User: The target is a DUF1934 domain-containing protein from Porcincola intestinalis: MNETGGTNPIMKATDTQNVTVHVRAIRQMPGGETDQMETTASGILRTRGNRRYLFYSEKSEDGAETRTVIKFDQRSAQLTRNGQISSVFVFDEAQHCRSSYTAPLTSFLVDIDTERYLLEEDEQHLRLTIHYRLSVEGSSPAGCQTEIKIRLL

The starting minibinder is: SPRPDDAILEEALPDLSEAEKREYLSLFDELAARGSRTTFRRTRSGGEPRRPTPMDIVWRLGWSGRSLAEVLQ

The predicted pose of the binder on its target:
């Protein structure tokens, strides 16, 4: 199906792709210490115009589910996560992100400054690279890097 | 408060019809059944473990599917 005569806000089922998702995240700390994590998951990628929507779900060892939608394009990404926590992070070089990170019985004020945002694509892969500064409850900012690799199946 | 199943869609995709919501919720159920894996690694001296800070919690839960209890360990 090519064009329609009206507005169609939902992507067609043929635009849905099964994918693998690989997230590698690094946080730099004072004194040369780093934290790293890698996550792999199955996902669904849907495309609408210039915008992509990545969906994936994760279960912890104790059975808690966290659902993720990443809405992204060439300029910015919005990371929405929901489970035991709720958060919306925006990664955009042109704007500071300030949001509340909500967990059971508490919340944290989060500040994000995006230093570099790069989306690379080919026929079988998308790679999103984000360098940002993270501050939580007014802490000294931490340098962070995240790479999200999406492989079309 | 909104129903837990709908919250992520209301935030990430605010203009969905009820039929569209059901479709995306079904997709999440399928994805959860497929599983996932997360590993953590610290690449410098690992001295004694310390209590997680708010920064540790936000960053680790922001990029992994670990539970809050697992991160607080």
């Amino acid at each position: 199906m090519n064009e329609t005569g009206g507005t169609n806000p939902i992507m067609k089922a043929t635009d849905t792709q099964n994918v693998t998702v690989h997230v590698r995240a690094i946080r730099q700390m004072p004194g040369g210490e780093t934290d790293q994590m890698e996550t792999t998951a199955s996902g669904i990628l849907r495309t609408r115009g210039n915008r992509r929507y990545l969906f994936y779900s994760e279960k912890s060892e104790d059975g808690a589910e966290t659902r993720t939608v990443i809405k992204f394009d060439q300029r910015s990404a919005q990371l929405t996560r929901n489970g035991q926590i709720s958060s919306v992070f925006v990664f955009d070089e042109a704007q500071h992100c300030r949001s509340s990170y909500t967990a059971p019985l508490t919340s944290f004020l989060v500040d994000i400054d995006t230093e570099r945002y790069l989306l690379e694509e080919d026929e079988q892969h998308l790679r999103l690279t984000i360098h940002y500064r993270l501050s939580v409850e007014g802490s000294s900012p931490a340098g962070c890097q995240t790479e999200i690799k999406i492989r079309l199946l | 408060s909104p129903r837990p199943d709908d919250a992520i869609l209301e935030e990430a995709l605010p203009d969905l019809s009820e039929a569209e919501k059901r479709e995306y919720l079904s997709l999440f159920d399928e994805l959860a059944a497929r599983g996932s894996r997360t590993t953590f690694r610290r690449t410098r001296s690992g001295g004694e473990p310390r209590r997680p800070t708010p920064m540790d919690i936000v960053w680790r839960l922001g990029w992994s599917g670990r539970s809050l209890a697992e991160v607080l360990q």

Where does it sit?

Advisor: Its first two helices lie across the target's sheet around I44, F55 and V69. Its strand pairs with target T34 to T40, and helix 3 sits among target R27, M37, Y101 and L134. All structures and binding changes here are computed predictions, not measurements.

User: I'll call the best design so far the template. Mutated residues are the binder's, and their partners the target's. In helix 3, R60 pairs with D35 and W63 fills a pocket around V23, F91 and Y132; loop residue S67 hydrogen-bonds to D62. Does R60K+W63F+S67E leave binding unchanged?

Advisor: Yes, predicted binding is about the same, so the template stays. K60 touches only target M37, F63 leaves the pocket, and E67 has no stable partner. The contacts don't explain why this costs so little.

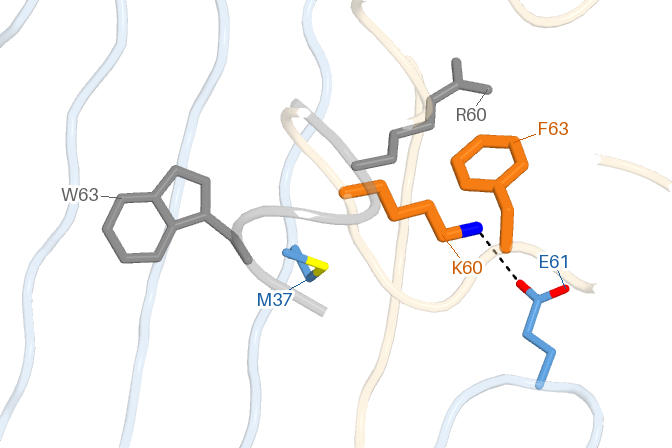
W63F and R60K near target M37 and E61, with the old binder laid onto the new pose, old side chains gray, new ones orange and target residues blue. These views use one predicted model apiece and draw its polar contacts as dashes; the discussion ignores those that don't recur across predictions.

User: D56 pairs with target R27, I57 touches F108, and E70 in helix 4 bonds to the E61 and D62 backbone. Does the D56E+I57L+E70S variant lose affinity?

Advisor: Yes, predicted affinity falls. E56 loses the salt bridge but stays near the negative target D35, L57 only grazes F108, and S70 lets go. Any of these could contribute.

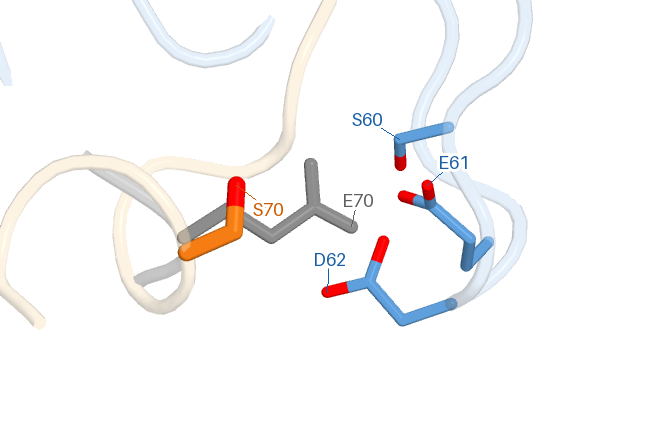
E70S beside target S60, E61 and D62.

User: R60 and E70 have those same partners, and loop residue R66 skims target S60. Tell me if R60F+R66Y+E70D compromises binding.

Advisor: No, modelled binding is intact, though no better. D70 loses its bonds, while F60 and Y66 both rest on target M37, so aromatic packing may offset the lost polar contacts.

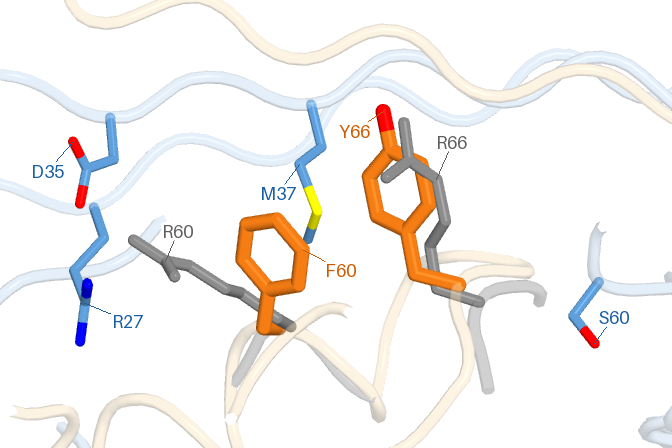
R60F and R66Y with target R27, D35, M37 and S60.

User: E11 in helix 1 touches target T80 and V88, L31 in helix 2 covers S42, G43, I44 and F55, and A69 brushes D62. Rate E11Y+L31H+A69L.

Advisor: Harmful, the predictions suggest. Y11 finds no lasting partner, and H31 loses target G43 and F55. A polar ring probably suits that hydrophobic patch less than leucine does.

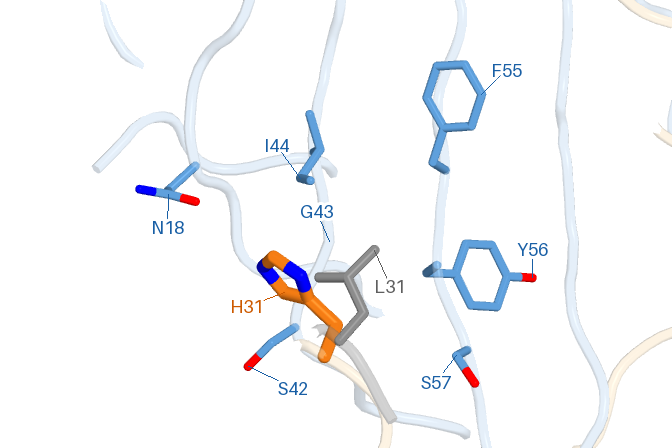
L31H against target S42, G43, I44 and F55.

User: Besides E11 on target T80 and V88, Y24 in helix 2 lies on R46 and F55, and P54 in helix 3 on F108. Gain, loss or no change from E11V+Y24W+P54V?

Advisor: A predicted loss. W24 adds target Y53 and V54 keeps F108, but V11 drops V88. Binder I57 and V58 also lose some packing, so helix 3 may sit less snugly.

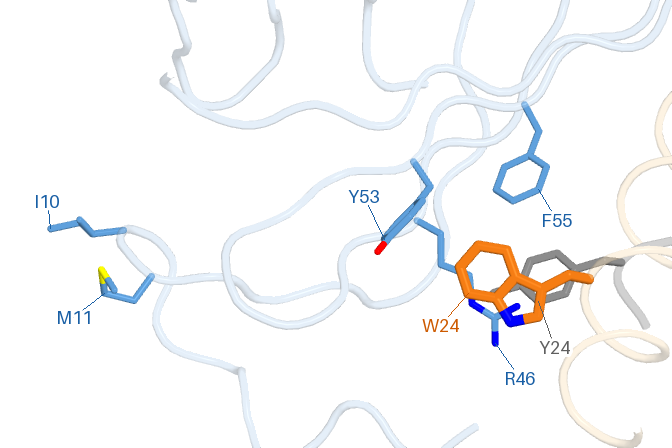
Y24W near target R46, Y53 and F55.

User: D5 in helix 1 grazes target R67, loop residue L16 has no stable partner, and F40 on the strand touches M37. Does D5S+L16F+F40Y strengthen binding?

Advisor: Yes, it strengthens predicted binding and becomes the template. The S5 backbone bonds to target N82, F16 lies against R46, R48 and Y53, and Y40 keeps M37 while hydrogen-bonding to D35. A ring against arginines and a hydroxyl beside a carboxylate both plausibly help, though no mutation is isolated.

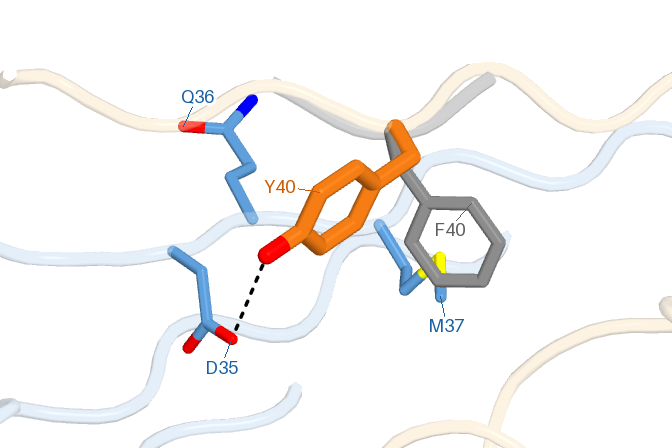
F40Y beside target D35, Q36 and M37.

User: L31 covers its patch, nearby R34 touches target S42, and V58 meets Y101, F108, V110 and V136. Does L31V+R34M+V58M leave binding unchanged?

Advisor: No, computed binding goes down. M34 keeps target S42, but V31 loses S42 and F55, and M58 loses V110 and V136. Valine seems too short at 31, and methionine poorly shaped for 58.

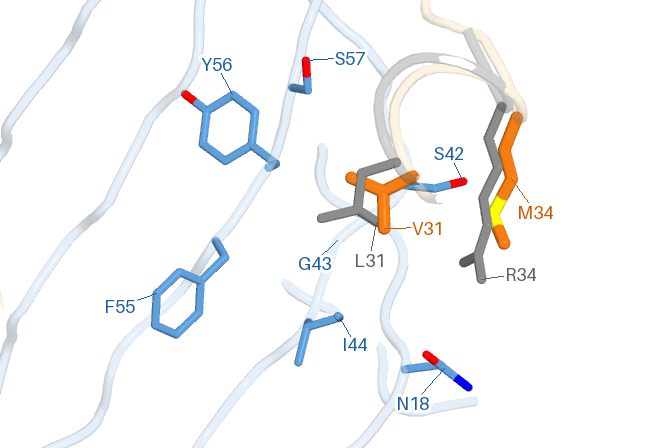
L31V and R34M near target S42, I44 and F55.

User: D6 pairs with target R67, L61 touches Y101 and bonds through its backbone to R81, and the L68 backbone bonds to Q84. Does D6W+L61W+L68M lose affinity?

Advisor: Yes, affinity is expected to drop. W61 and M68 keep their bonds and add packing on target I85, but W6 gives up the salt bridge, which may outweigh the extra packing.

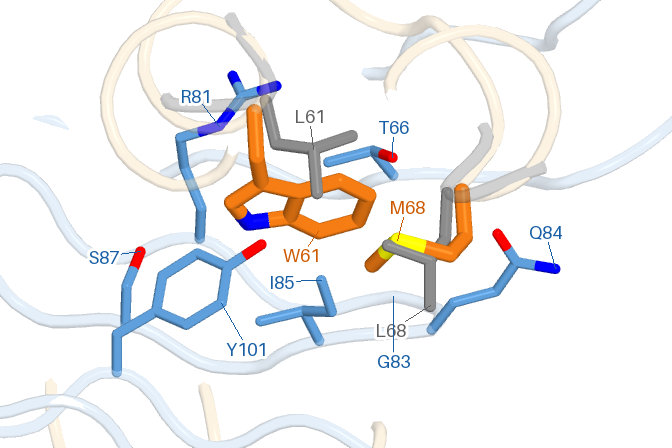
L61W and L68M among target R81, Q84, I85 and Y101.

User: A32 in helix 2 touches target E65, while E23 and R44 have no consistent partners. Tell me if E23D+A32V+R44A compromises binding.

Advisor: No, predicted binding holds, and the template stays. V32 adds target S57 and K59, A44 meets E33, and D23 remains free. Packing against such polar residues probably earns little.

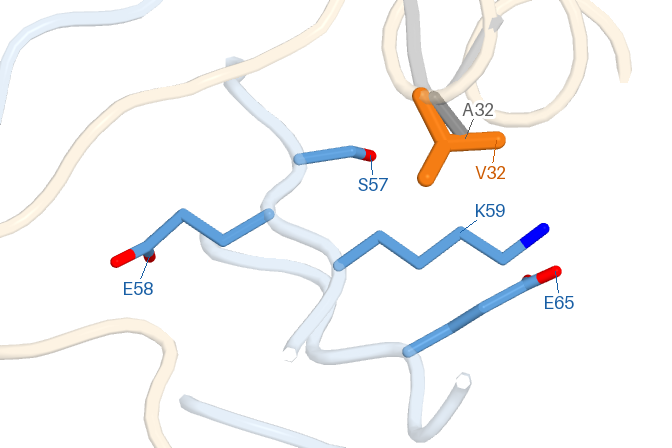
A32V near target S57, K59 and E65.

User: Loop residue D15 pairs with target R51 and bonds to R48 and Y53, L31 covers its patch, and R41 pairs backbones with Q36. Rate D15Y+L31R+R41E.

Advisor: Very harmful, by prediction. Y15 abandons the polar network, and R31 bonds to target N18 but keeps only I44 of its patch. E41 retains the strand pairing, so the other two are likelier causes.

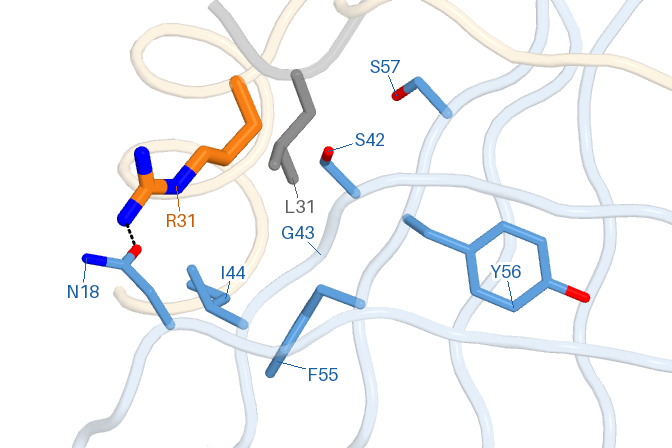
L31R with target N18, I44 and F55.

User: L27 in helix 2 skims target I44, R44 is free, and R60 pairs with D35 near the positive R27. Gain, loss or no change from L27Y+R44Q+R60M?

Advisor: No real change in modelled binding, so it isn't kept. Y27 rests on target I44 and bonds to R46, Q44 brushes E33, and M60 touches M37. Binder R42 takes up the D35 salt bridge, perhaps compensating.

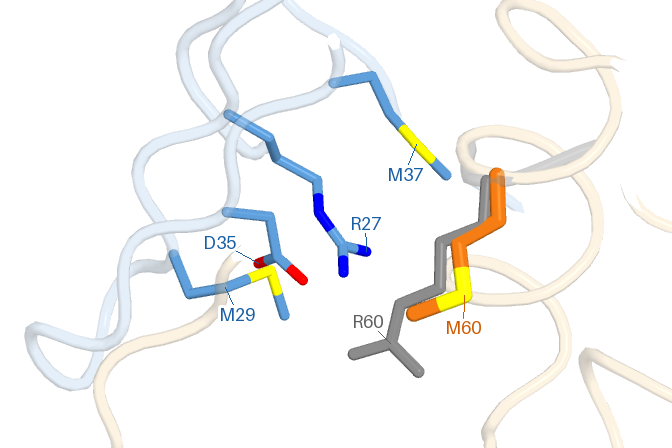
R60M near target R27, D35 and M37.

User: R42 touches target D35, D56 pairs with R27, and loop residue S64 contacts M37 and R81. Does R42K+D56E+S64Y strengthen binding?

Advisor: No, predicted binding weakens. K42 makes only glancing contact, and E56 keeps its salt bridge but nears target D35. Y64 keeps its partners, while binder W63 loses its bond to T39 and packing on Y132. Repulsion or a disturbed pocket could be responsible.

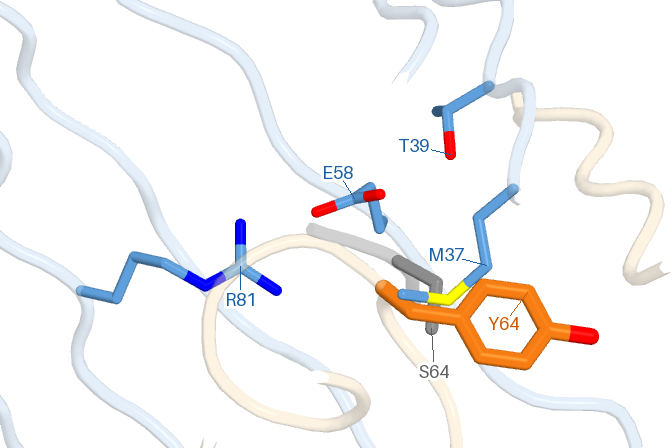
S64Y among target M37, T39, E58 and R81.

User: Y24 hydrogen-bonds to target T16 and R46, L31 covers its patch, and R34 touches S42. Does Y24W+L31Q+R34Y leave binding unchanged?

Advisor: No, computed binding declines. W24 loses both hydrogen bonds, Q31 bonds to the target G43 backbone but loses F55, and Y34 keeps S42. The tyrosine hydroxyl and leucine's reach may both matter.

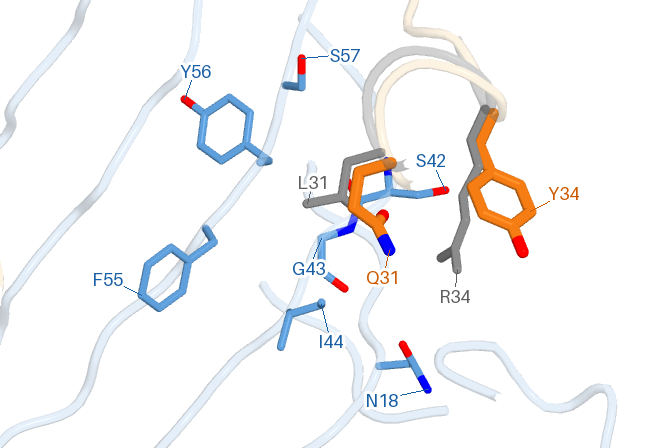
L31Q and R34Y beside target S42, G43, I44 and F55.

User: In helix 3, M55 lies against target R27, L134, S135, V136 and A142, R60 pairs with D35 near R27, and the G62 backbone bonds to R81. Does M55Q+R60Q+G62A lose affinity?

Advisor: No, it gains predicted affinity and becomes the template. Q55 still touches target L134 and V136, and hydrogen-bonds to R27, S139 and the L134 and S140 backbone. Q60 sheds both salt bridge and repulsion, and A62 adds F89. The amide at 55 plausibly satisfies polar groups that methionine cannot, but all three may contribute.

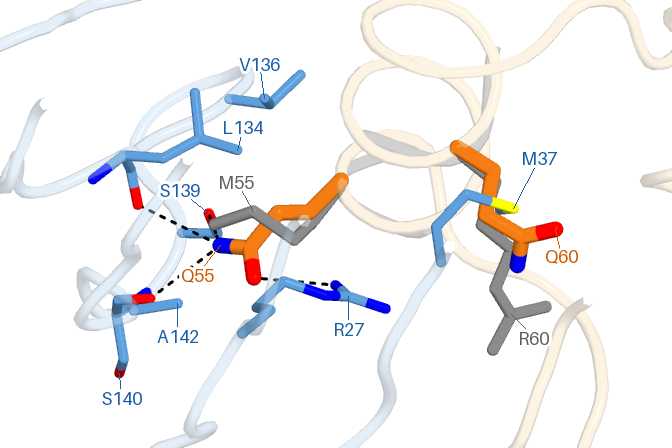
M55Q and R60Q with target R27, M37, L134, S139 and S140.

User: L9 in helix 1 touches target R67 and N82, F16 lies on R46, R48 and Y53, and Q55 has those hydrogen bonds. Tell me if L9F+F16L+Q55L compromises binding.

Advisor: Yes, modelled binding suffers. F9 adds target V69 and T80, but L16 keeps only Y53 and L55 loses the hydrogen bonds. Those losses probably outweigh the gain.

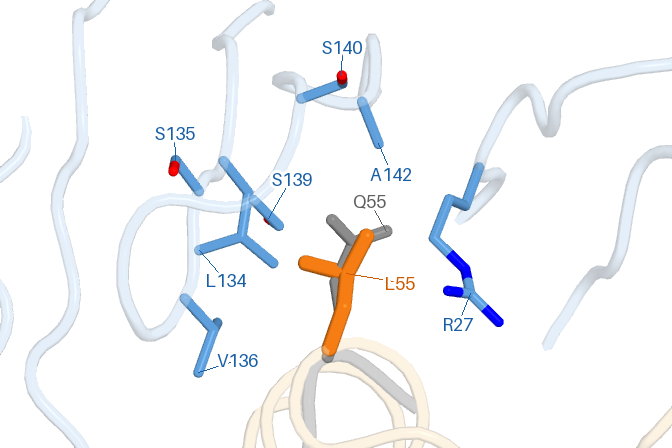
Q55L near target R27, L134, V136 and S139.

User: E23 grazes target K12 and A13, V58 fits among F89, Y101, F108, V110 and V136, and W59 spans A25 to R27, D35 to M37, and L134. Rate E23K+V58Y+W59R.

Advisor: Severely harmful to predicted binding. R59 touches only target R27, a like charge, Y58 loses F108, V110 and V136, and K23 merely brushes T16. Disrupting helix 3's hydrophobic face is the likely cause.

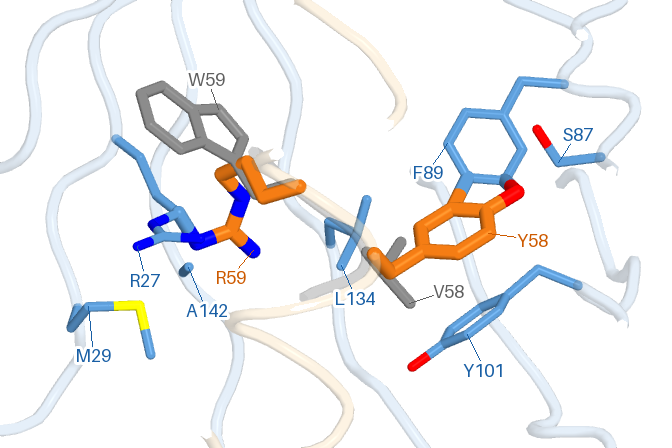
W59R and V58Y among target R27, F89, Y101 and L134.

User: Loop residue S36 contacts target A41, E58 and K59, Q55 has its polar network, and the G65 backbone bonds to E58 and S60. Gain, loss or no change from S36T+Q55L+G65R?

Advisor: A large predicted loss. T36 only skims target S42, L55 packs without hydrogen bonds, and R65 trades its backbone bonds for packing and an E61 salt bridge. These loops may need small residues to bond at close range.

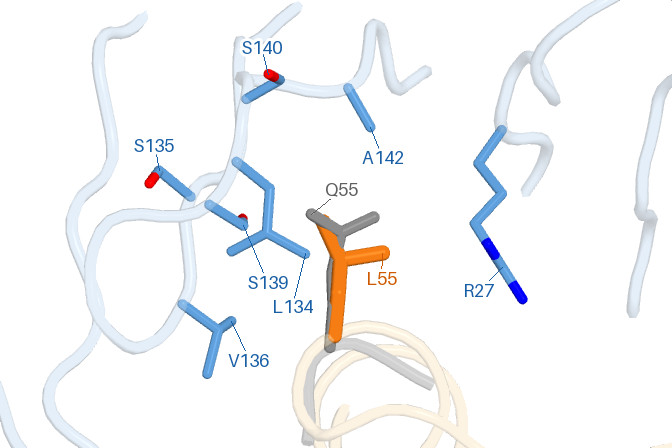
Q55L beside target R27, L134, V136 and A142.

User: A32 touches target E65, R41 pairs backbones with Q36, and loop residue R50 pairs with E33 near R27. Does A32M+R41E+R50K strengthen binding?

Advisor: No, expected binding stays about the same, and the template stands. M32 adds target S57 to K59, E41 adds a Q36 bond, and K50 keeps its salt bridge. These sites seem tolerant, perhaps because their original pairings survive.

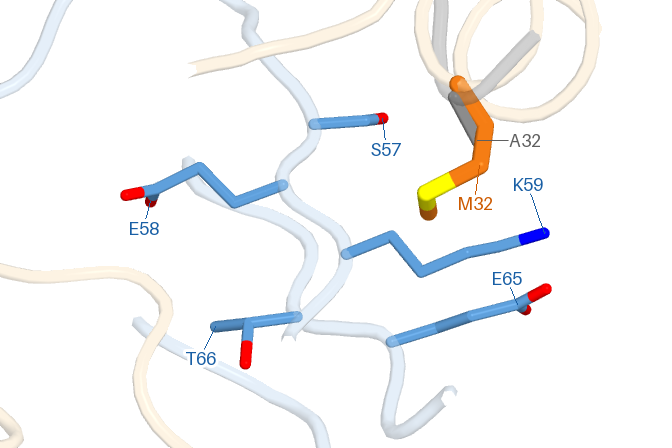
A32M near target S57, E58, K59 and E65.

User: The S5 backbone bonds to target N82, loop residue P14 brushes R51, Y53 and K71, and V58 occupies its hydrophobic cluster. Does S5D+P14K+V58I leave binding unchanged?

Advisor: Yes, predicted binding is essentially unchanged. D5 keeps the backbone bond, K14 is free, and I58 keeps all of valine's partners, probably because it is similarly branched.

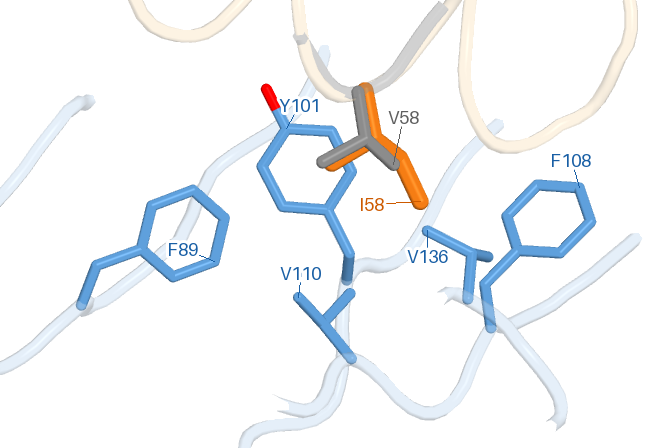
V58I among target F89, Y101, F108, V110 and V136.

User: Which design comes out best?

Advisor: The predictions favor the one carrying D5S+L16F+F40Y and M55Q+R60Q+G62A: SPRPSDAILEEALPDFSEAEKREYLSLFDELAARGSRTTYRRTRSGGEPRRPTPQDIVWQLAWSGRSLAEVLQ

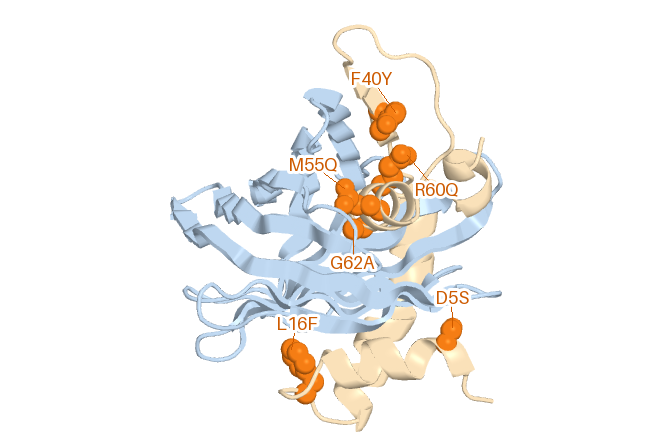
The final complex, with the target pale blue, the binder pale orange and side chains that differ from the start as orange spheres.

User: What does this target want from a binder?

Advisor: Mutations come in groups, so each preference is an inference. In binder helix 3, the predictions favor tryptophan at 59, a branched hydrophobe such as valine or isoleucine at 58, glutamine at 55 and aspartate at 56. Alanine fits at 62, and 60 needs no charge. W63 fills a pocket, although one variant loses that packing at no clear predicted cost.

Across the target's sheet, they favor binder L31, aromatic F16 and Y24, and acidic D6 and D15 facing arginines. The binder's strand holds largely through its backbone, with Y40 adding a side-chain hydrogen bond. Positions 5, 32, 41 and 44 appear tolerant.

They disfavor shorter or polar residues at 31, leucine at 55, methionine or tyrosine at 58, a positive charge at 59 beside target R27, and extra bulk at 6, 15, 36 or 65 that sacrifices existing polar bonds.